# Mutating an antibody Fv against a bacterial YHS domain-containing protein

Target sequence: MIFRLLFAIGIVYLAYRIGKKLFLPVSQKKEEFPPRPAPIESEDMVRDPVCGTYVPLGDAHKTTVNGKTLYFCSETCCETYKKRKSMH

Starting Fv: VH: EVQLVESGAEVKKPGASVKVSCKASGYTFTEAFITWVRQAPGQGLEWMGWINPLFGITNYAQRLQGRVTMTTDTSTSTAYMELRSLRSDDTAVYYCAREPFGDDPFGPAIIDPWGQGTLVTVSS VL: DIQMTQSPSSLSASVGDRVTITCRASQSVRNLFNWYQQKPGKAPKLLISAASSLQSGVPSRFSGSGSGTDFTLTISSLQPDDFATYYCQQILSPPLTFGQGTKLEIK

This is the structural model for those sequences.
Amino acid sequence: MIFRLLFAIGIVYLAYRIGKKLFLPVSQKKEEFPPRPAPIESEDMVRDPVCGTYVPLGDAHKTTVNGKTLYFCSETCCETYKKRKSMH
Amino acid sequence: EVQLVESGAEVKKPGASVKVSCKASGYTFTEAFITWVRQAPGQGLEWMGWINPLFGITNYAQRLQGRVTMTTDTSTSTAYMELRSLRSDDTAVYYCAREPFGDDPFGPAIIDPWGQGTLVTVSS
Amino acid sequence: DIQMTQSPSSLSASVGDRVTITCRASQSVRNLFNWYQQKPGKAPKLLISAASSLQSGVPSRFSGSGSGTDFTLTISSLQPDDFATYYCQQILSPPLTFGQGTKLEIK
């Protein structure tokens, strides 16, 4: 009696574990994932490489260059950077 | 080794201009801002502004707007700070400092190293 | 402009003492905050970046703490080489203001 209950609980748990793994998104090749700052920072601020201004990550304008994501305080700074890059 | 070497001390009269140079070595000049800070004798540090050598974009302390110009010459890896219409209270040591932008946009800004300082004395 | 207020303006301490210097920002600067050491006749030297990150070559007796508006520089056991003036700086937004400095004299 008790062993059948424990066995059933074990099977349910194992099915949960397997189902959870099967529902995980396909892991992309992560050869290139920008080094994430340690989550110990109280708020995520990113620096605009054009004007030097810090902005909250959620307010930043983005672009990707050579597989790296860059962040800008404004569309103007983002466009300035892209113009320099396009002159290659 | 990263080094910033500034031009020599200068003595100026009120109303004149001064142009301090800062020659950088040991890193790619266009990959960092050059920041200018001054210190009057016996006083604290005053941020003057910065320049991005790659884009020529500047940011000046509002108190100095209209009197200061920061420029760079990337072919010689040299930054310049010109202060016009000098007054006696512009007597100070003028420092340049490197402020890199690293590969990590979340990384802390670092202002290091500093030049040795340039004494500018304004007296009649 | 963000004002940076250091306390104390000066202090005297003996070799081996624990020393604490504080800095208060007029508004939150998060962790975008630096500490510098300046010896007479020398350029400032960066000690601590991001409020708590010790720079390479800086003795481990130096430490920084705080975030937002209240920051502390601590020297756990004062050495004769630590005689200097110390400055805080916010780097969140221009002008990148400094505190007025704390002169540390060794008794």

The site on this YHS domain-containing protein spans strand residues M45, V46, R47, G52 and Y54, the P49–C51 loop, and helical T80, Y81 and R84. VH CDR-H1 and CDR-H2 meet the loop, and CDR-H2 also reaches the helix. CDR-H3 contacts the strands, while VL CDR-L1 sits over target M45.

Residues are numbered sequentially along each chain. All structures and binding effects described here are computed, not measured.

## Trial 1: VH F106K/VL L32I

With VH F106K/VL L32I, predicted binding is essentially unchanged. In CDR-H3, F106 lies against target D44, V46 and L57; lysine gives up the hydrophobic partners and forms a salt bridge with D44, plausibly an even trade. VL I32 keeps leucine's contacts with target M45 and Y54. The starting design remains the running best.

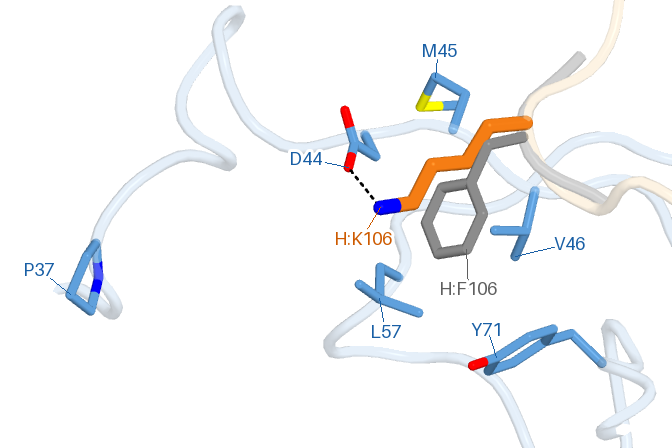
VH F106K near target D44, V46 and L57, with the old side chain gray, the new one orange and target residues blue. In every panel, a dashed line is a polar contact in that particular model; the text counts only contacts that most of the models share.

## Trial 2: VH L54N/VL R30L

VH L54N/VL R30L also leaves predicted binding about level and is not kept. In CDR-H2, N54 retains the backbone hydrogen bond to target R84 and adds one through its side chain. VL L30 covers target M45, as arginine does, and reaches E43. Lost contacts between VH F33 and target R47, and between VH F106 and target D44, may offset these gains.

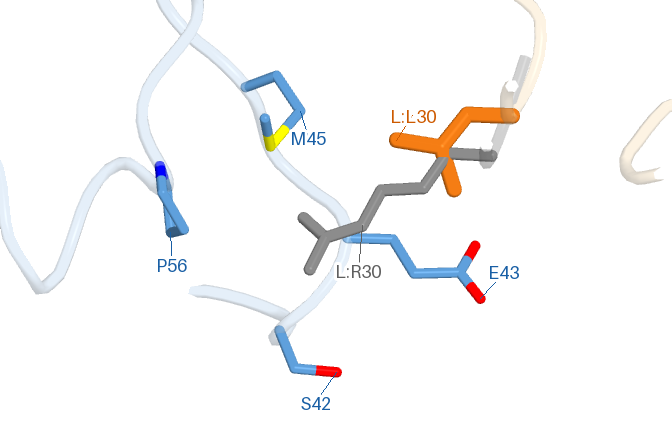
VL R30L beside target E43 and M45.

## Trial 3: VH F101H/A109I

Predicted binding is improved by VH F101H/A109I, both in CDR-H3. I109 preserves alanine's backbone hydrogen bond and packing with target Y54, and its larger side chain extends to R47. H101 only grazes target R47 and P49, whereas phenylalanine rests on P49. The added hydrophobic reach at 109 is the likelier benefit, though neither mutation is tested alone. This becomes the running best.

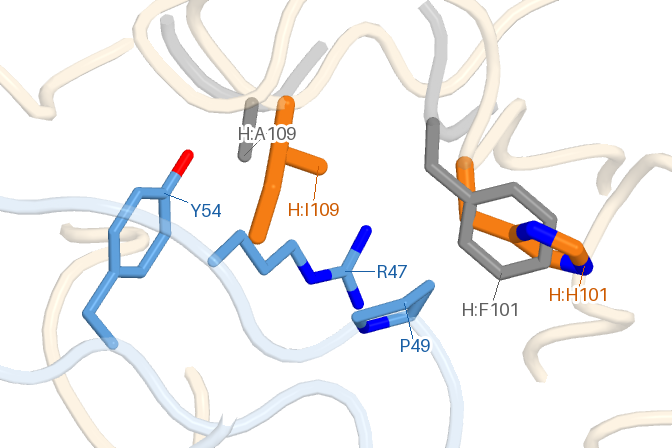
VH A109I and F101H with target R47, P49 and Y54.

## Trial 4: VH F33V/L54I

VH F33V/L54I is disfavored by the calculation. The CDR-H1 ring of F33 covers target C51 and G52, but the smaller valine merely brushes R47. I54 loses leucine's contact with target R84. The Fv shifts, and despite new contacts elsewhere, VH W50 and N52 lose their hydrogen bonds to the target's P49–C51 backbone. The ring may help seat the Fv on this loop. Both mutations are dropped.

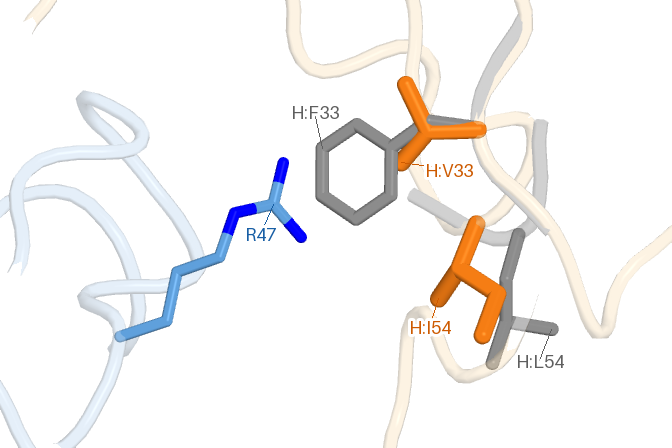
VH F33V and L54I with target R47, the old binder overlaid on the new pose.

## Trial 5: VH I57V/P100L/H101M/I109P

The calculation finds little difference for VH I57V/P100L/H101M/I109P. In CDR-H2, V57 adds target V50 to isoleucine's contact with C51. L100 loses proline's faint touch on target R47, while M101 settles against that residue. P109 still meets target R47 and Y54 but, lacking a backbone NH, gives up the hydrogen bond to Y54. Gains and losses appear to cancel, and the running best stands.

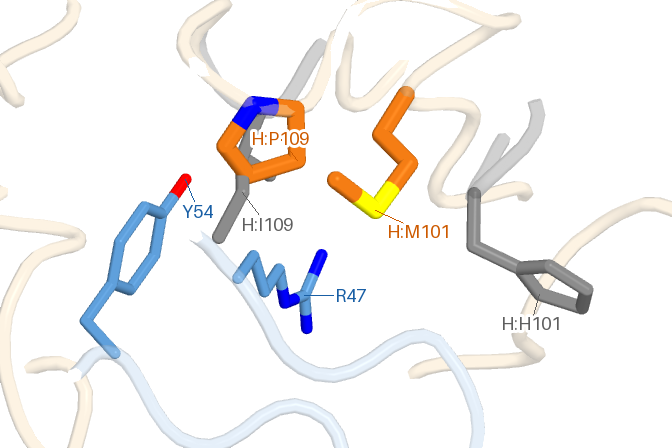
VH I109P and H101M with target R47 and Y54, the old binder overlaid on the new pose.

## Trial 6: VH F55A/P105I

VH F55A/P105I is expected to be a much weaker binder. In CDR-H2, F55 spans target V50, T80, Y81 and R84; alanine scarcely reaches V50 and T80. In CDR-H3, P105 sits against target V46 and Y71 and hydrogen-bonds backbone to backbone with R47, whereas I105 holds no lasting contact. The pose moves and VH W50 loses its bond to target C51. Removing two apparent anchors probably explains the loss, and the variant is discarded.

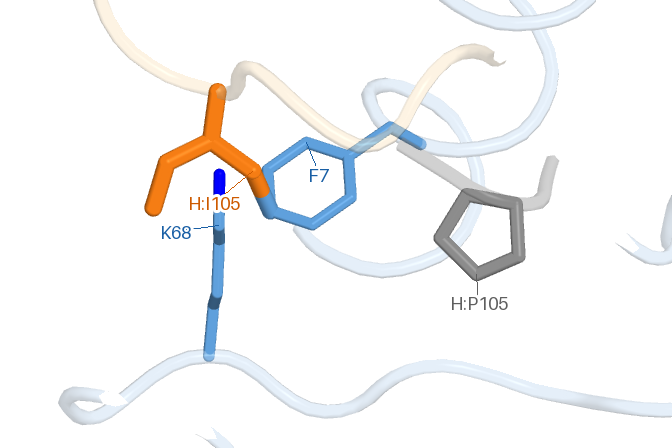
VH P105I with target F7 and K68, the old binder overlaid on the new pose.

## Trial 7: VH W50L/F55N/G107D/VL L32D

Predicted binding is sharply reduced with VH W50L/F55N/G107D/VL L32D. No reliable pose emerges, so only the old contacts can be read. Leucine cannot donate VH W50's side-chain hydrogen bond to target C51, and asparagine lacks F55's broad nonpolar face. VL D32 puts a charge where leucine meets target M45 and Y54. VH G107 bonds to target Y54 through its backbone, which aspartate could still do. The cause cannot be isolated, and nothing is kept.

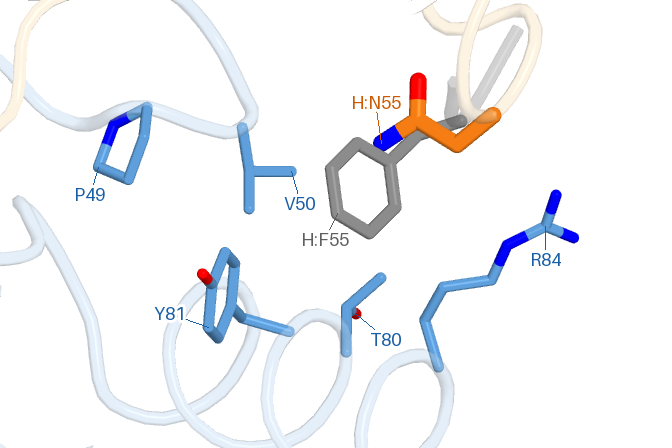
VH F55N near target V50, T80, Y81 and R84, the variant overlaid on the earlier pose.

## Trial 8: VH P108Y/VL R30F

The calculation disfavors VH P108Y/VL R30F. In the running best, VL R30 hydrogen-bonds to the target E43 backbone and lies along M45; phenylalanine loses the bond and most of the packing. VH Y108, like proline, only skims target Y54. Since VL L30 is tolerated in trial 2, the lost bond alone is an unlikely explanation. Poorer packing or a less rigid CDR-H3 may contribute. Neither mutation is retained.

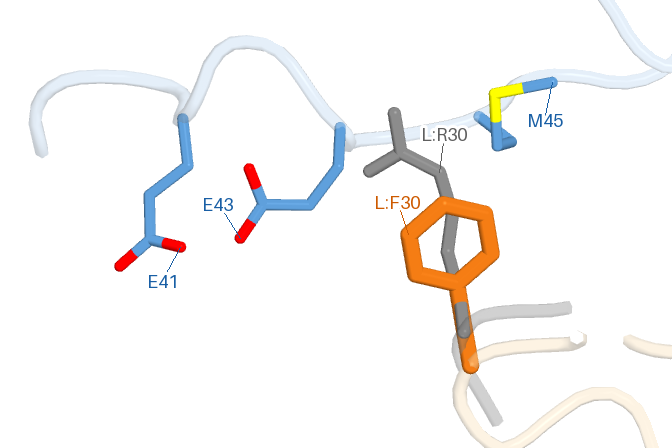
VL R30F near target E41, E43 and M45.

## Trial 9: VH F55L/G107M

VH F55L/G107M leaves predicted binding roughly unchanged. Of phenylalanine's partners, L55 keeps only target R84, and M107 preserves the backbone bond to target Y54. VH W50 and N52 lose their bonds to target C51 and V50, respectively, but W50 now leans on C51 and VL L92 gains a backbone bond with target Y54. These may compensate, so the ring at 55 seems replaceable here. The running best stays.

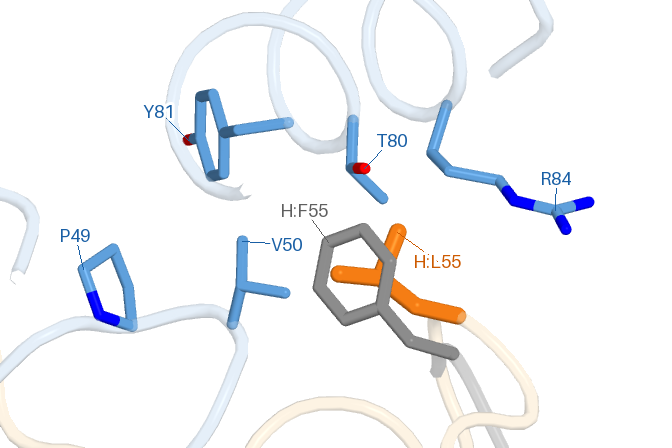
VH F55L among target V50, T80, Y81 and R84.

## Trial 10: VH F33K/F106L/G107M/VL L32I

VH F33K/F106L/G107M/VL L32I is strongly disfavored by the calculation and is set aside. Its pose is too uncertain to give new contacts. VH M107 and VL I32 have each appeared in neutral variants, as has a replacement of F106, the ring over target D44, V46, L57 and Y71. Suspicion therefore falls on VH K33, which puts a flexible, charged side chain where phenylalanine covers target C51 and G52.

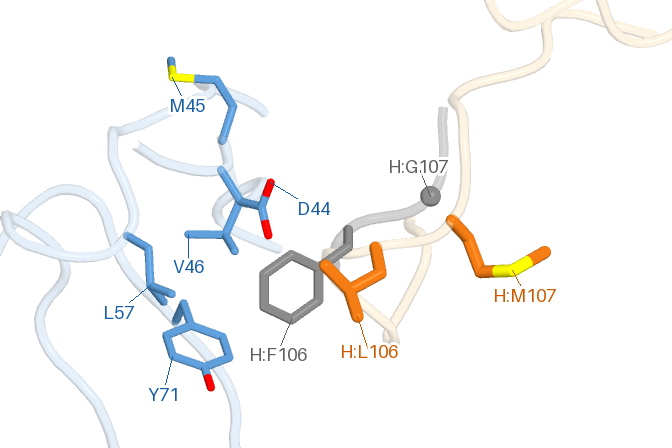
VH F106L and G107M near target D44, V46, L57 and Y71, the variant overlaid on the earlier pose.

## Trial 11: VH F33I/I57L/D103G/VL L32F

Predicted binding drops steeply for VH F33I/I57L/D103G/VL L32F. VH I33 hardly reaches target R47 and G52, L57 moves from target C51 to V50, and W50 loses its bond to C51. VH G103 abandons aspartate's salt bridge and backbone bond with target K68. VL F32 keeps target M45 and Y54. Poor cover of the loop again looks costly, though the K68 loss may contribute. The set is dropped.

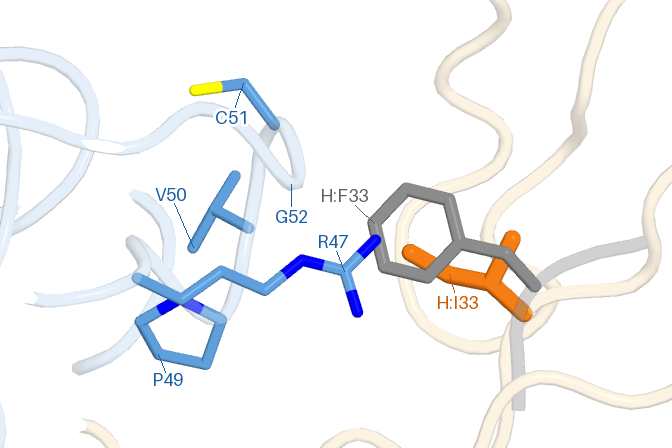
VH F33I beside target R47, C51 and G52.

## Trial 12: VH L54Y/F106R/G107D/VL L32F

VH L54Y/F106R/G107D/VL L32F is expected to be a stronger binder and becomes the running best. VH Y54 lies against target R84 and adds a backbone hydrogen bond to it. R106 trades hydrophobic contacts for a salt bridge with target D44, and D107 retains the backbone bond to target Y54. VL F32 covers target M45 and Y54, with VL L92 joining at Y54.

The gain comes despite VH D103 losing its salt bridge with target K68. No single mutation can be credited, but VH G107D and VL L32F, both seen in disfavored variants, are evidently tolerated in this combination.

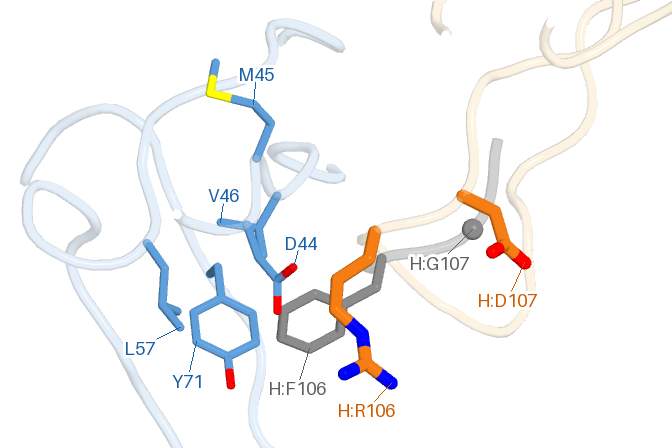
VH F106R and G107D near target D44, V46 and L57.

## Trial 13: VH I57Q/VL R30D

Predicted binding hardly moves with VH I57Q/VL R30D. VH Q57 touches target V50 instead of C51. VL R30 hydrogen-bonds to the backbone of target I40, E41 and E43 and rests against E41 and M45, while aspartate makes no persistent contact. The contacts do not explain why this costs so little. The running best is retained.

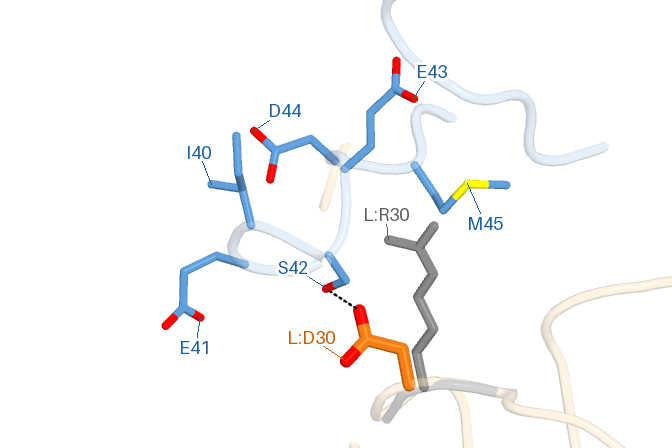
VL R30D near target I40, E41, E43 and M45.

## Trial 14: VH Y54M/R106M/I109K/VL S28D

With VH Y54M/R106M/I109K/VL S28D, predicted binding is reduced. VH M54 keeps tyrosine's contacts with target R84, and M106 exchanges the D44 salt bridge for packing with target V46 and L57. K109 preserves isoleucine's contacts but brings a positive charge close to target R47. VL D28 loses serine's hydrogen bond to target E41, another acid. Poor charge matching is a plausible cause, and none of these is carried forward.

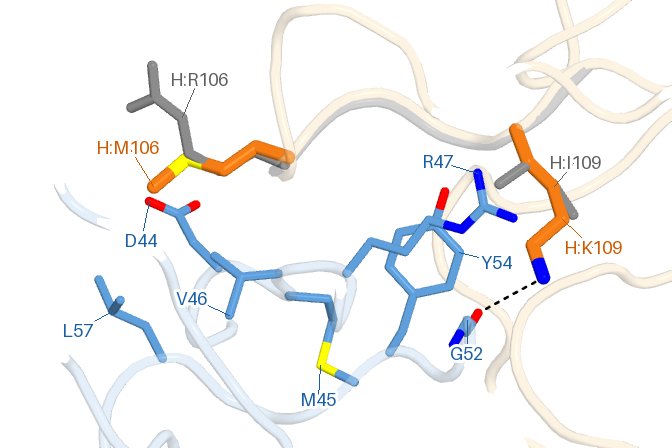
VH I109K and R106M with target D44, V46, R47, Y54 and L57, the old binder overlaid on the new pose.

## Trial 15: VH I57V/E99Q

The calculation favors VH I57V/E99Q, making it the running best. V57 contacts target V50 as well as C51. In CDR-H3, Q99 gives up glutamate's salt bridge with target R47, while VL R30 gains one with target E41. Valine may fit the loop better, and a neutral residue at 99 may cost less to desolvate. Neither explanation is isolated, and I57V also appears in the neutral trial 5.

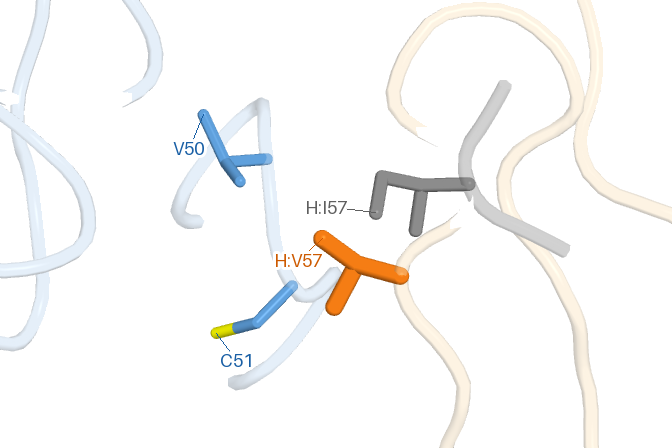
VH I57V against target V50 and C51.

## The resulting design

The overall best carries VH L54Y/I57V/E99Q/F101H/F106R/G107D/A109I and VL L32F. Its predicted binding is far better than that of the starting Fv, and its interface is modelled with confidence.

Final Fv: VH: EVQLVESGAEVKKPGASVKVSCKASGYTFTEAFITWVRQAPGQGLEWMGWINPYFGVTNYAQRLQGRVTMTTDTSTSTAYMELRSLRSDDTAVYYCARQPHGDDPRDPIIIDPWGQGTLVTVSS VL: DIQMTQSPSSLSASVGDRVTITCRASQSVRNFFNWYQQKPGKAPKLLISAASSLQSGVPSRFSGSGSGTDFTLTISSLQPDDFATYYCQQILSPPLTFGQGTKLEIK

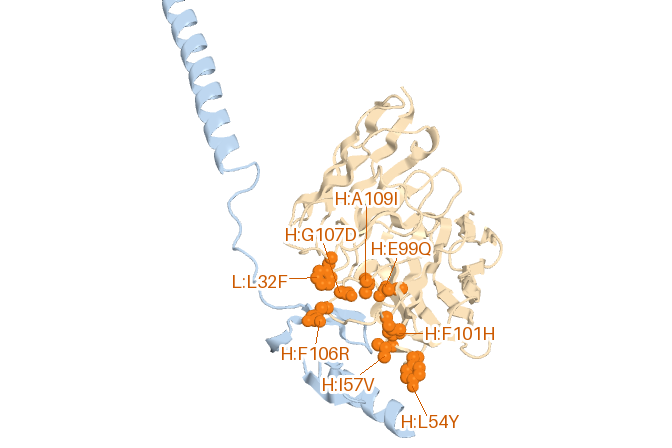
The final complex, with the target pale blue, the binder pale orange and side chains that differ from the start as orange spheres.

## What the predictions favor at this site

At the target's P49–G52 stretch, the predictions favor aromatic cover from VH F33 and W50, hydrogen bonds from W50 and N52 to the target backbone, and a compact valine at VH 57. Against the target helix, they favor a sizeable hydrophobic residue at VH 55, phenylalanine or possibly leucine, with VH Y54 alongside target R84.

Along the strands, the favored design uses backbone hydrogen bonds from VH H101 and P105 to target R47, and from VH D107 and I109 to target Y54. Hydrophobic side chains at VH 109, VL 32 and VL 92 cover target M45, R47 and Y54 between them. Arginines at VH 106 and VL 30 suit target D44 and E41, although both positions accept other chemistry. The salt bridges to target R47 and K68 appear dispensable.

The changes to avoid, each inferred from combined mutations, are replacing VH F33, making VH 55 small or polar, disturbing VH W50 or P105, placing a positive charge beside target R47, and putting an acid at VL 32 over target M45 and Y54.